Engineer: The target is a DUF305 domain-containing protein from Spirosomataceae.

Target sequence: MMKMTFKILTMTILTGLATACSDDNENKIQVQPHDQNQMMAIMHDMMDDMSDMKMTQDPDIDYAMMMKMHHTGAIEMAKLELTSGTDNEMKTMAQSIIDGQNKEIEQMDAFLAKNTPATMNMEFHMQMMEGMERMGKQADLQIINGNTDQDFATLMIGHPQSATEMAQMQVKARR

Starting minibinder: MSKKKSDVSIRFAVMQDNTLFIIETDAEDPEELKEDAKKFLEELKKKYPPEKYKKIAKQVKLLFEEAIKKLKEYLNQ

A model of the two together, with the target as the first chain:
Amino acid sequence: MMKMTFKILTMTILTGLATACSDDNENKIQVQPHDQNQMMAIMHDMMDDMSDMKMTQDPDIDYAMMMKMHHTGAIEMAKLELTSGTDNEMKTMAQSIIDGQNKEIEQMDAFLAKNTPATMNMEFHMQMMEGMERMGKQADLQIINGNTDQDFATLMIGHPQSATEMAQMQVKARR
Amino acid sequence: MSKKKSDVSIRFAVMQDNTLFIIETDAEDPEELKEDAKKFLEELKKKYPPEKYKKIAKQVKLLFEEAIKKLKEYLNQ
């Protein structure tokens, strides 16, 4: 195998129980426009909320508020997986995201309750705005098909900013 | 080259025979993406019997074609 200096090309394989499943059904890959997809609707609503956030320019306050909104969106997507998904491994992962992200929201709420804006850092503020723009462009590049389990996997597994549990699962969960 | 390095990537998932494939590429132009697709399909062909390869490859090819479209749209922004 040649060592190459190229970018990320990865294949992650999750194998479930193979005994009972019919596999005769052609997986109906249908690229779905983002404006017709429930997971993307949640993501777009989250991004609108973050974009509308009243920034204080205190980097610690603004980061905590933004991450809380991000976690809320991730929890909503995970709840949609629990409600509409059919894959048990994805549902287990979704529950783990809900539990972990709620705990992080509690930590951010505790921080926000004890702290008020005290510092103004315009450079960090601008960097954060640029990061949100990149997040939006990254979301627009994802290929969504309307299958709840697959769309959840595409958006949540391995996303560096989605969830601590998801990042850990990216590295190890697919063994 | 003036291309942005690894700021974005294209991801998609394929489920076939109780196996979930998550594919991610950070190719920076359409020709690199076509080469990534070729390499992925060659590795897939080595890994699976012909009948299973054919099923998976059909879906993967369609998704790489969509990824090429998205990359071209991104580069035109």

Analyst: Every structure and binding outcome here is computed, and none has been measured.

Engineer: Would you expect the binder mutation V8I to destabilise the complex?

Analyst: No, stability likely stays the same. Binder Val8 sits in a loop against target Leu141, and isoleucine keeps that hydrophobic contact. The extra carbon seems to add nothing, so the starting design remains the baseline.

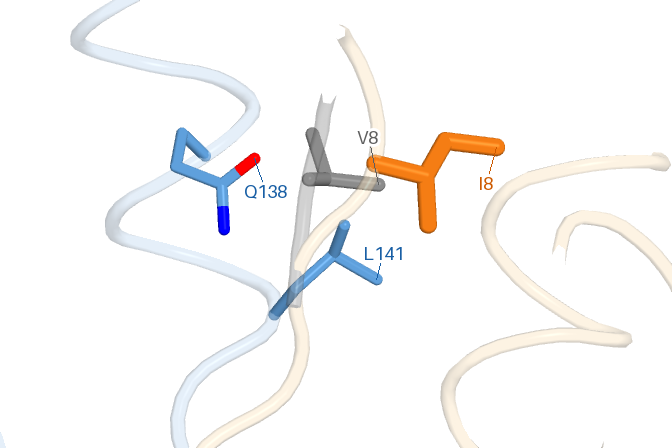
V8I beside target Gln138 and Leu141, with the old side chain gray, the new one orange and target residues blue. Throughout, dashed lines are the polar contacts of just the one model drawn; the description keeps to bonds found in a majority of the models.

Engineer: Tell me whether D7E affects binding.

Analyst: It doesn't appear to. Binder Asp7, in the same loop, only grazes target Arg134 and Gln138. Glutamate keeps the negative charge but still just brushes Arg134, despite its longer reach. Asp7 stays.

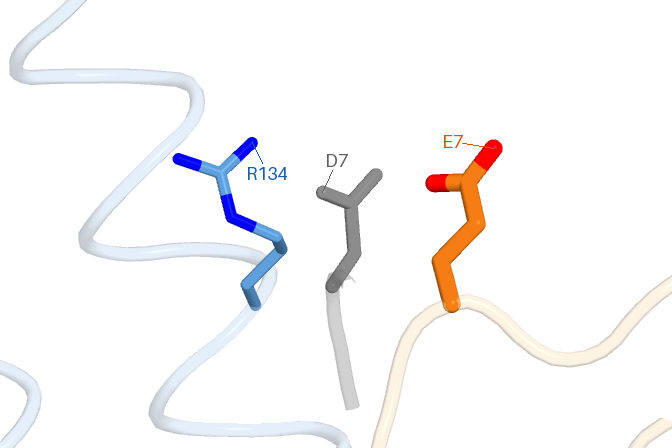
D7E with target Arg134.

Engineer: Does I22M together with I23T improve affinity?

Analyst: No, predicted affinity drops. In the binder's second strand, Ile22 rests against target Ile157, while Ile23 has no consistent target contact. The candidate cannot be placed reliably on the target, so there are no new contacts to interpret. Trading two branched hydrophobic residues for a flexible one and a polar one may unsettle the strand, but neither can be singled out. Both are discarded.

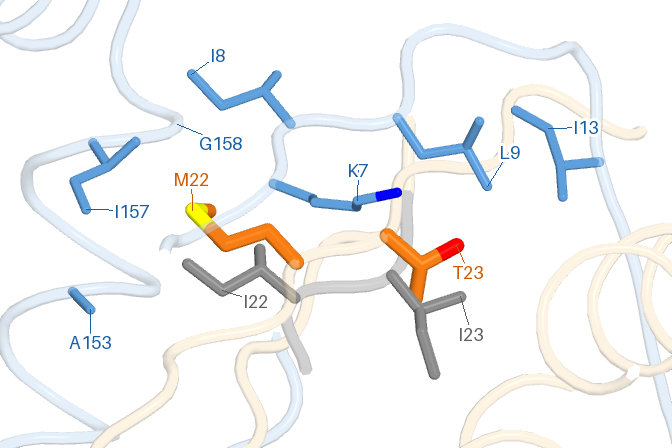
I22M and I23T, with target residues including Leu9, Ile13, Ala153 and Ile157.

Engineer: Does M15A improve recognition of the target?

Analyst: Yes, predicted recognition improves. Binder Met15, in the first strand, leans on target Gln150, whereas alanine hardly reaches it. Less contact doesn't itself explain a gain, though a long nonpolar side chain may have been an awkward neighbour for that polar amide. M15A enters the baseline.

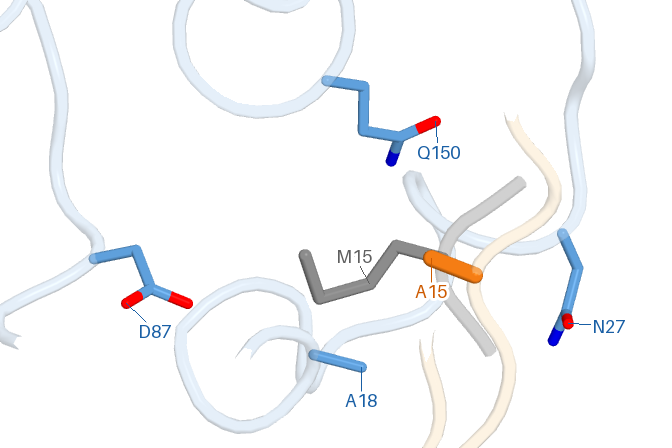
M15A with target Ala18, Asn27, Asp87 and Gln150.

Engineer: What is the expected outcome of A13R relative to that baseline?

Analyst: Binding is likely impaired. Binder Ala13, also in the first strand, lightly touches target Gln150 and Thr154. Arginine merely skims target Ala153 and Thr154. Binder Asp26 gains a salt bridge to target Lys7, but binder Ile10 loses its packing on target Ile143, and binder Arg11 loses its backbone hydrogen bond to that residue. The bulk may displace the strand, so Ala13 stays.

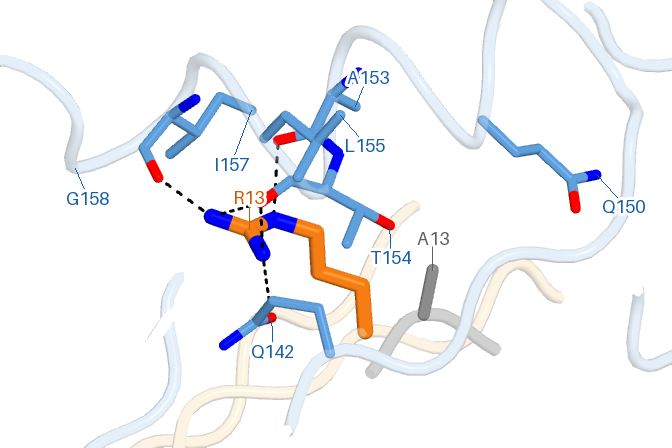
A13R among target residues including Gln150, Ala153 and Thr154.

Engineer: Would A13V destabilise the complex?

Analyst: Yes, it is likely destabilised. Valine presses more closely on target Gln150 and Thr154 than alanine does. However, binder Ile10, Arg11 and Ile22 lose their packing against target Ile143, Gln142 and Ala153, respectively. As with arginine, added volume seems to cost the neighbours their fit, and the baseline stands.

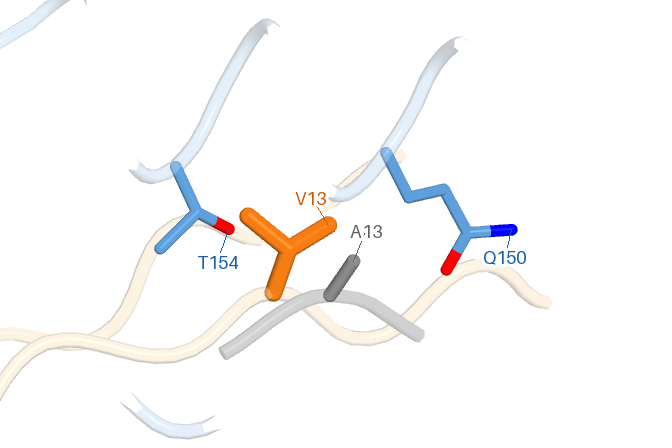
A13V with target Gln150 and Thr154.

Engineer: Does E24G affect how the binder binds?

Analyst: It seems to: predicted binding improves. Binder Glu24, in the second strand, hydrogen-bonds to target Thr10 through both backbone and side chain. Glycine instead makes only glancing contact with target Thr5, Phe6 and Lys7, and binder Ser9 loses a hydrogen bond to target Gln138. These contacts don't account for the gain, but E24G is carried forward.

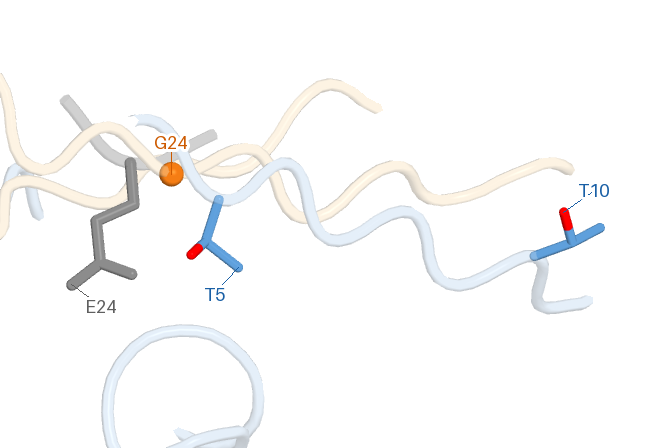
E24G with target Thr5 and Thr10.

Engineer: Tell me whether R11Q improves affinity.

Analyst: Yes, predicted affinity improves. Binder Arg11, in the first strand, puts a positive charge near target Lys7. Neutral glutamine removes that pairing, keeps the backbone hydrogen bonds to target Gln142 and Ile143, and settles against target Gly158. Binder Ala13 slips off target Gln150, but binder Ala15 now meets target Ala20, and binder Asn18 gains backbone hydrogen bonds to target Leu17 and Ala20. Relieved repulsion and the extra pairing plausibly both help. R11Q joins the baseline.

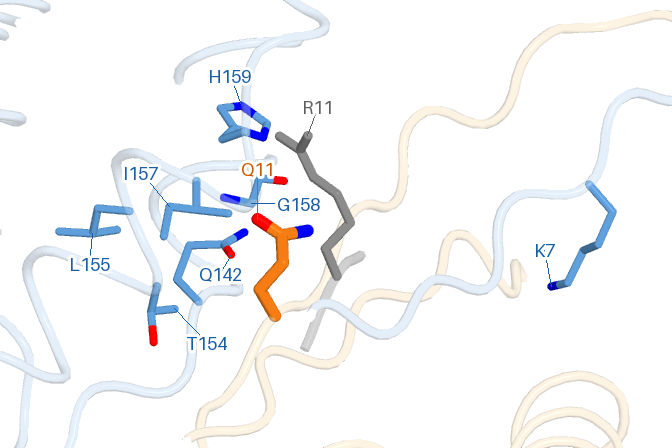
R11Q among target residues including Lys7, Gln142, Thr154 and Gly158.

Engineer: Do D7E and F40A together improve recognition?

Analyst: No, predicted recognition worsens. Binder Asp7 now lies against target Arg134 and hydrogen-bonds through its backbone to target Gln138, while glutamate only brushes them. Binder Phe40, in the first helix, contacts target Met11, but alanine has no lasting contact. Binder Asn18 also loses its bonds to target Leu17 and Ala20. Lost hydrophobic packing is a plausible cause, yet D7E was neutral only on an earlier baseline and may contribute. Neither is kept.

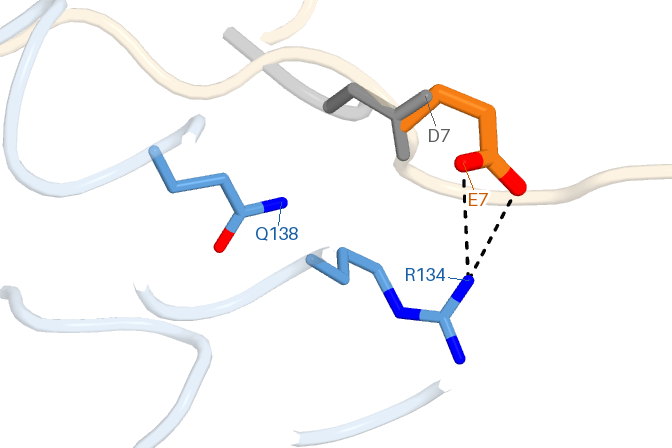
D7E with target Arg134 and Gln138.

Engineer: Report the expected outcome of K3N against the baseline.

Analyst: Binding is likely impaired. Binder Lys3, in the opening loop, scarcely touches target Met4, and asparagine makes no stable contact. Elsewhere, binder Ala15 and Asn18 lose their hold on target Ala20, and binder Ser9 comes off target Gln138, though other hydrogen bonds appear. The local change doesn't explain these shifts. Lys3 stays.

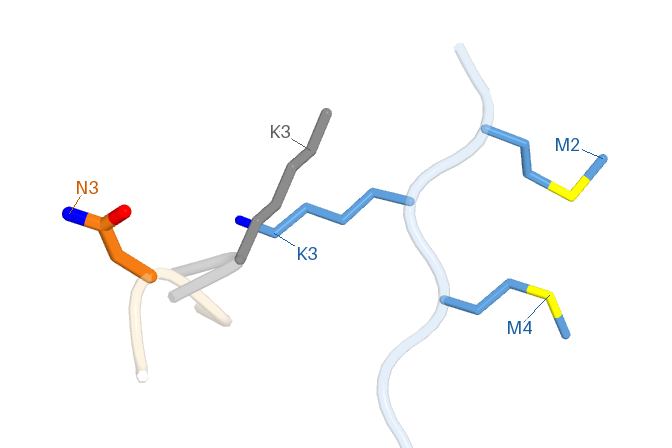
K3N with target Met2, Lys3 and Met4.

Engineer: Would you expect S9H to destabilise the complex?

Analyst: No, stability is likely unchanged. Binder Ser9, just before the first strand, rests on target Gln138 and hydrogen-bonds through its backbone to target Gln142. Histidine keeps that bond but leans on target His159 instead. Binder Gln11 gains hydrogen bonds to the backbone of target Thr154 and Ile157, while binder Asn18 loses its bond to target Ala20. The exchanges may cancel, and the baseline is unchanged.

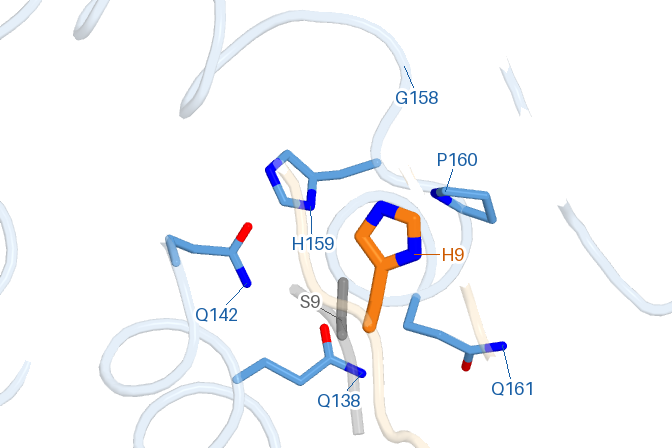
S9H among target residues including Gln138, Gln142 and His159.

Engineer: Tell me whether Q16M with K47Y affects binding.

Analyst: It seems to: predicted binding weakens. Binder Gln16, in the first strand, grazes target Ala20 and Ser22, and methionine loses even that. In the first helix, binder Lys47 lies against target Ile13, and tyrosine covers target Met11 too. An aromatic ring could suit that hydrophobic patch, but binder Ile10 leaves target Ile143, binder Asn18 loses its bond to target Ala20, and binder Asp7 approaches the like-charged target Glu165. The two mutations can't be separated, and both are dropped.

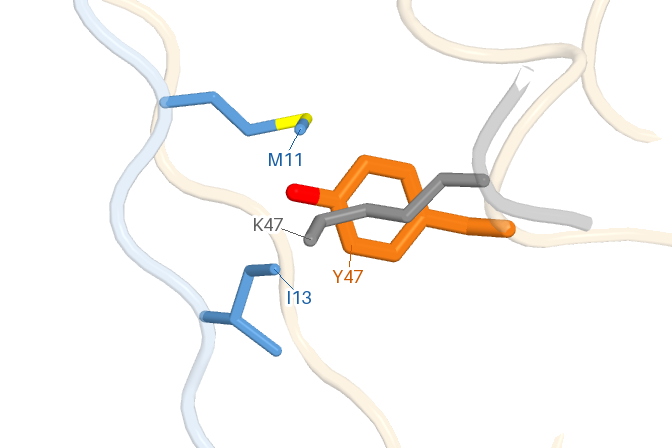
K47Y with target Met11 and Ile13.

Engineer: Does S9H combined with F40V improve affinity?

Analyst: Yes, predicted affinity improves. Binder His9 keeps serine's contacts with target Gln138 and Gln142. Binder Val40 packs against target Leu9, where phenylalanine met target Met11. Binder Gln11 again bonds to the backbone of target Thr154 and Ile157, although binder Asp26 loses its salt bridge to target Lys7. Since S9H alone was neutral on this baseline, F40V appears to make the difference, perhaps as a compact hydrophobic partner for the leucine, though it may need the histidine. Both enter the baseline.

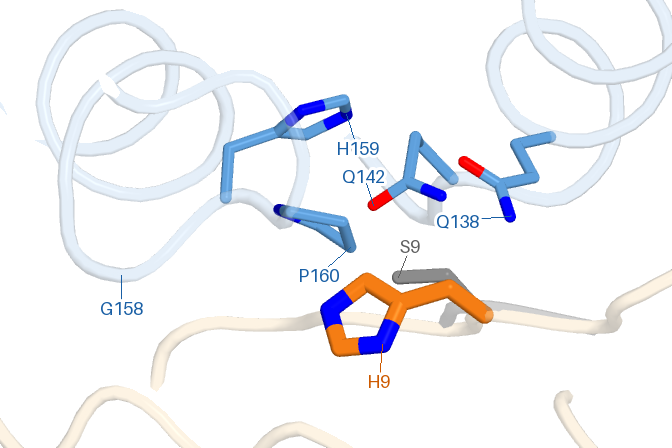
S9H among target residues including Gln138, Gln142 and Gly158.

Engineer: Does T25E improve recognition?

Analyst: No, predicted recognition worsens sharply. Binder Thr25, in the second strand, only brushes target Ile8 and Leu9. Glutamate lies against Leu9, putting a charge beside a hydrophobic side chain and replacing a residue well suited to strands. Despite new packing elsewhere, binder Ala15 and Asn18 let go of target Ala20, which suggests the strand pairing is disturbed. Thr25 stays.

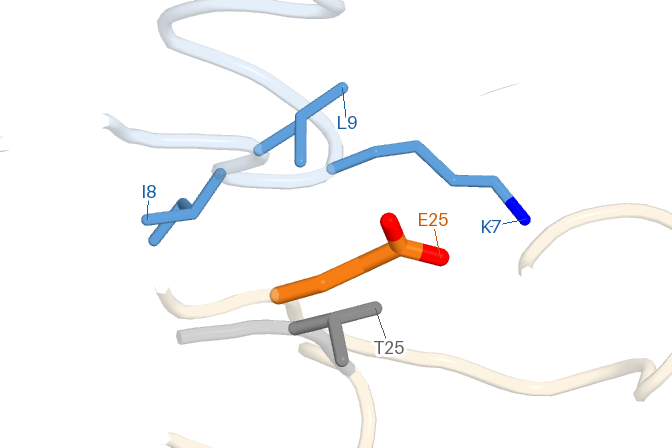
T25E with target Lys7, Ile8 and Leu9.

Engineer: What is the expected outcome of A13V on the present baseline?

Analyst: Binding is likely much impaired. Where binder Ala13 lightly touched target Gln150 and Thr154, valine presses on Gln150. Binder Ile22 gains contact with target Leu14 and Ile157, but binder Asn18 loses its backbone hydrogen bonds to target Gly16, Leu17 and Ala20. Again, extra bulk here seems to disrupt contacts elsewhere, so alanine is retained.

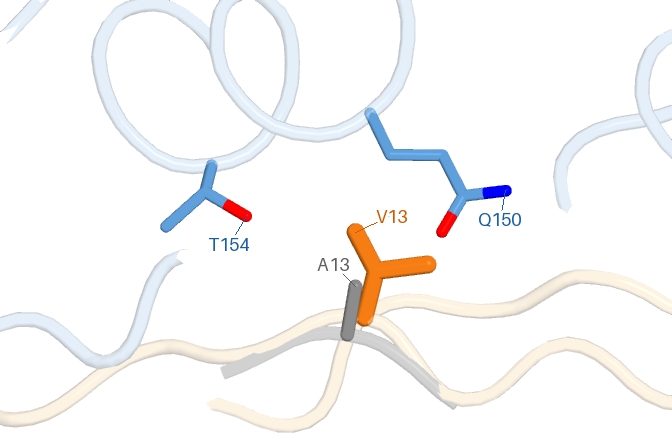
A13V beside target Gln150 and Thr154.

Engineer: Which design is best overall?

Analyst: The one carrying S9H, R11Q, M15A, E24G and F40V. It is predicted to bind far better than the start, with a confidently modelled interface.

Its sequence is: MSKKKSDVHIQFAVAQDNTLFIIGTDAEDPEELKEDAKKVLEELKKKYPPEKYKKIAKQVKLLFEEAIKKLKEYLNQ

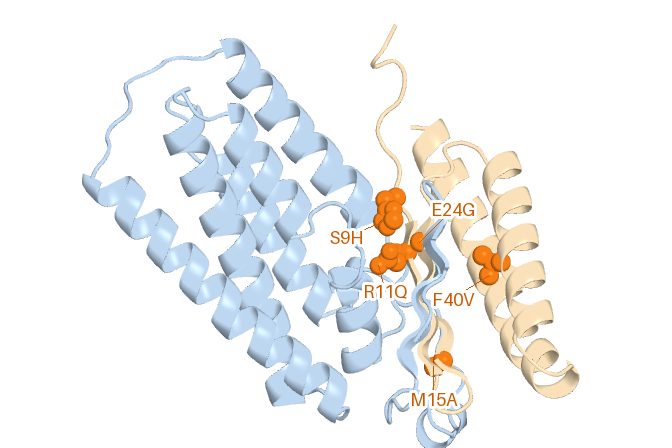
The final complex, with the target pale blue, the binder pale orange and side chains that differ from the start as orange spheres.

Engineer: What does this target want from a binder?

Analyst: The predictions favor backbone pairing supported by hydrophobic packing. Binder Leu20, Ile22, Gly24 and Asp26 pair with target Leu14, Thr12, Thr10 and Ile8, and binder Asp17 and Asn18 extend that pairing into the target loop around Ala20. Binder Phe21, Ile23, Val40 and Leu44 supply nonpolar side chains for target Leu9, Met11 and Ile13.

A second patch, target Leu141 and Ile143, is covered by binder Val8, Ile10, Phe12, Lys70 and Tyr74. Beside it, binder His9 and Gln11 hydrogen-bond to target Gln142, and binder Asp7 forms a salt bridge with target Arg134.

Within the binder, the predictions favor a neutral polar side chain at 11, small residues at 13, 15 and 24, and, alongside His9, a compact hydrophobic one at 40. They argue against bulk at 13, positive charge at 11, glutamate at 25, asparagine at 3, and replacing the isoleucines at 22 and 23 with methionine and threonine together. A closer local contact is not enough if the surrounding pairing and packing give way.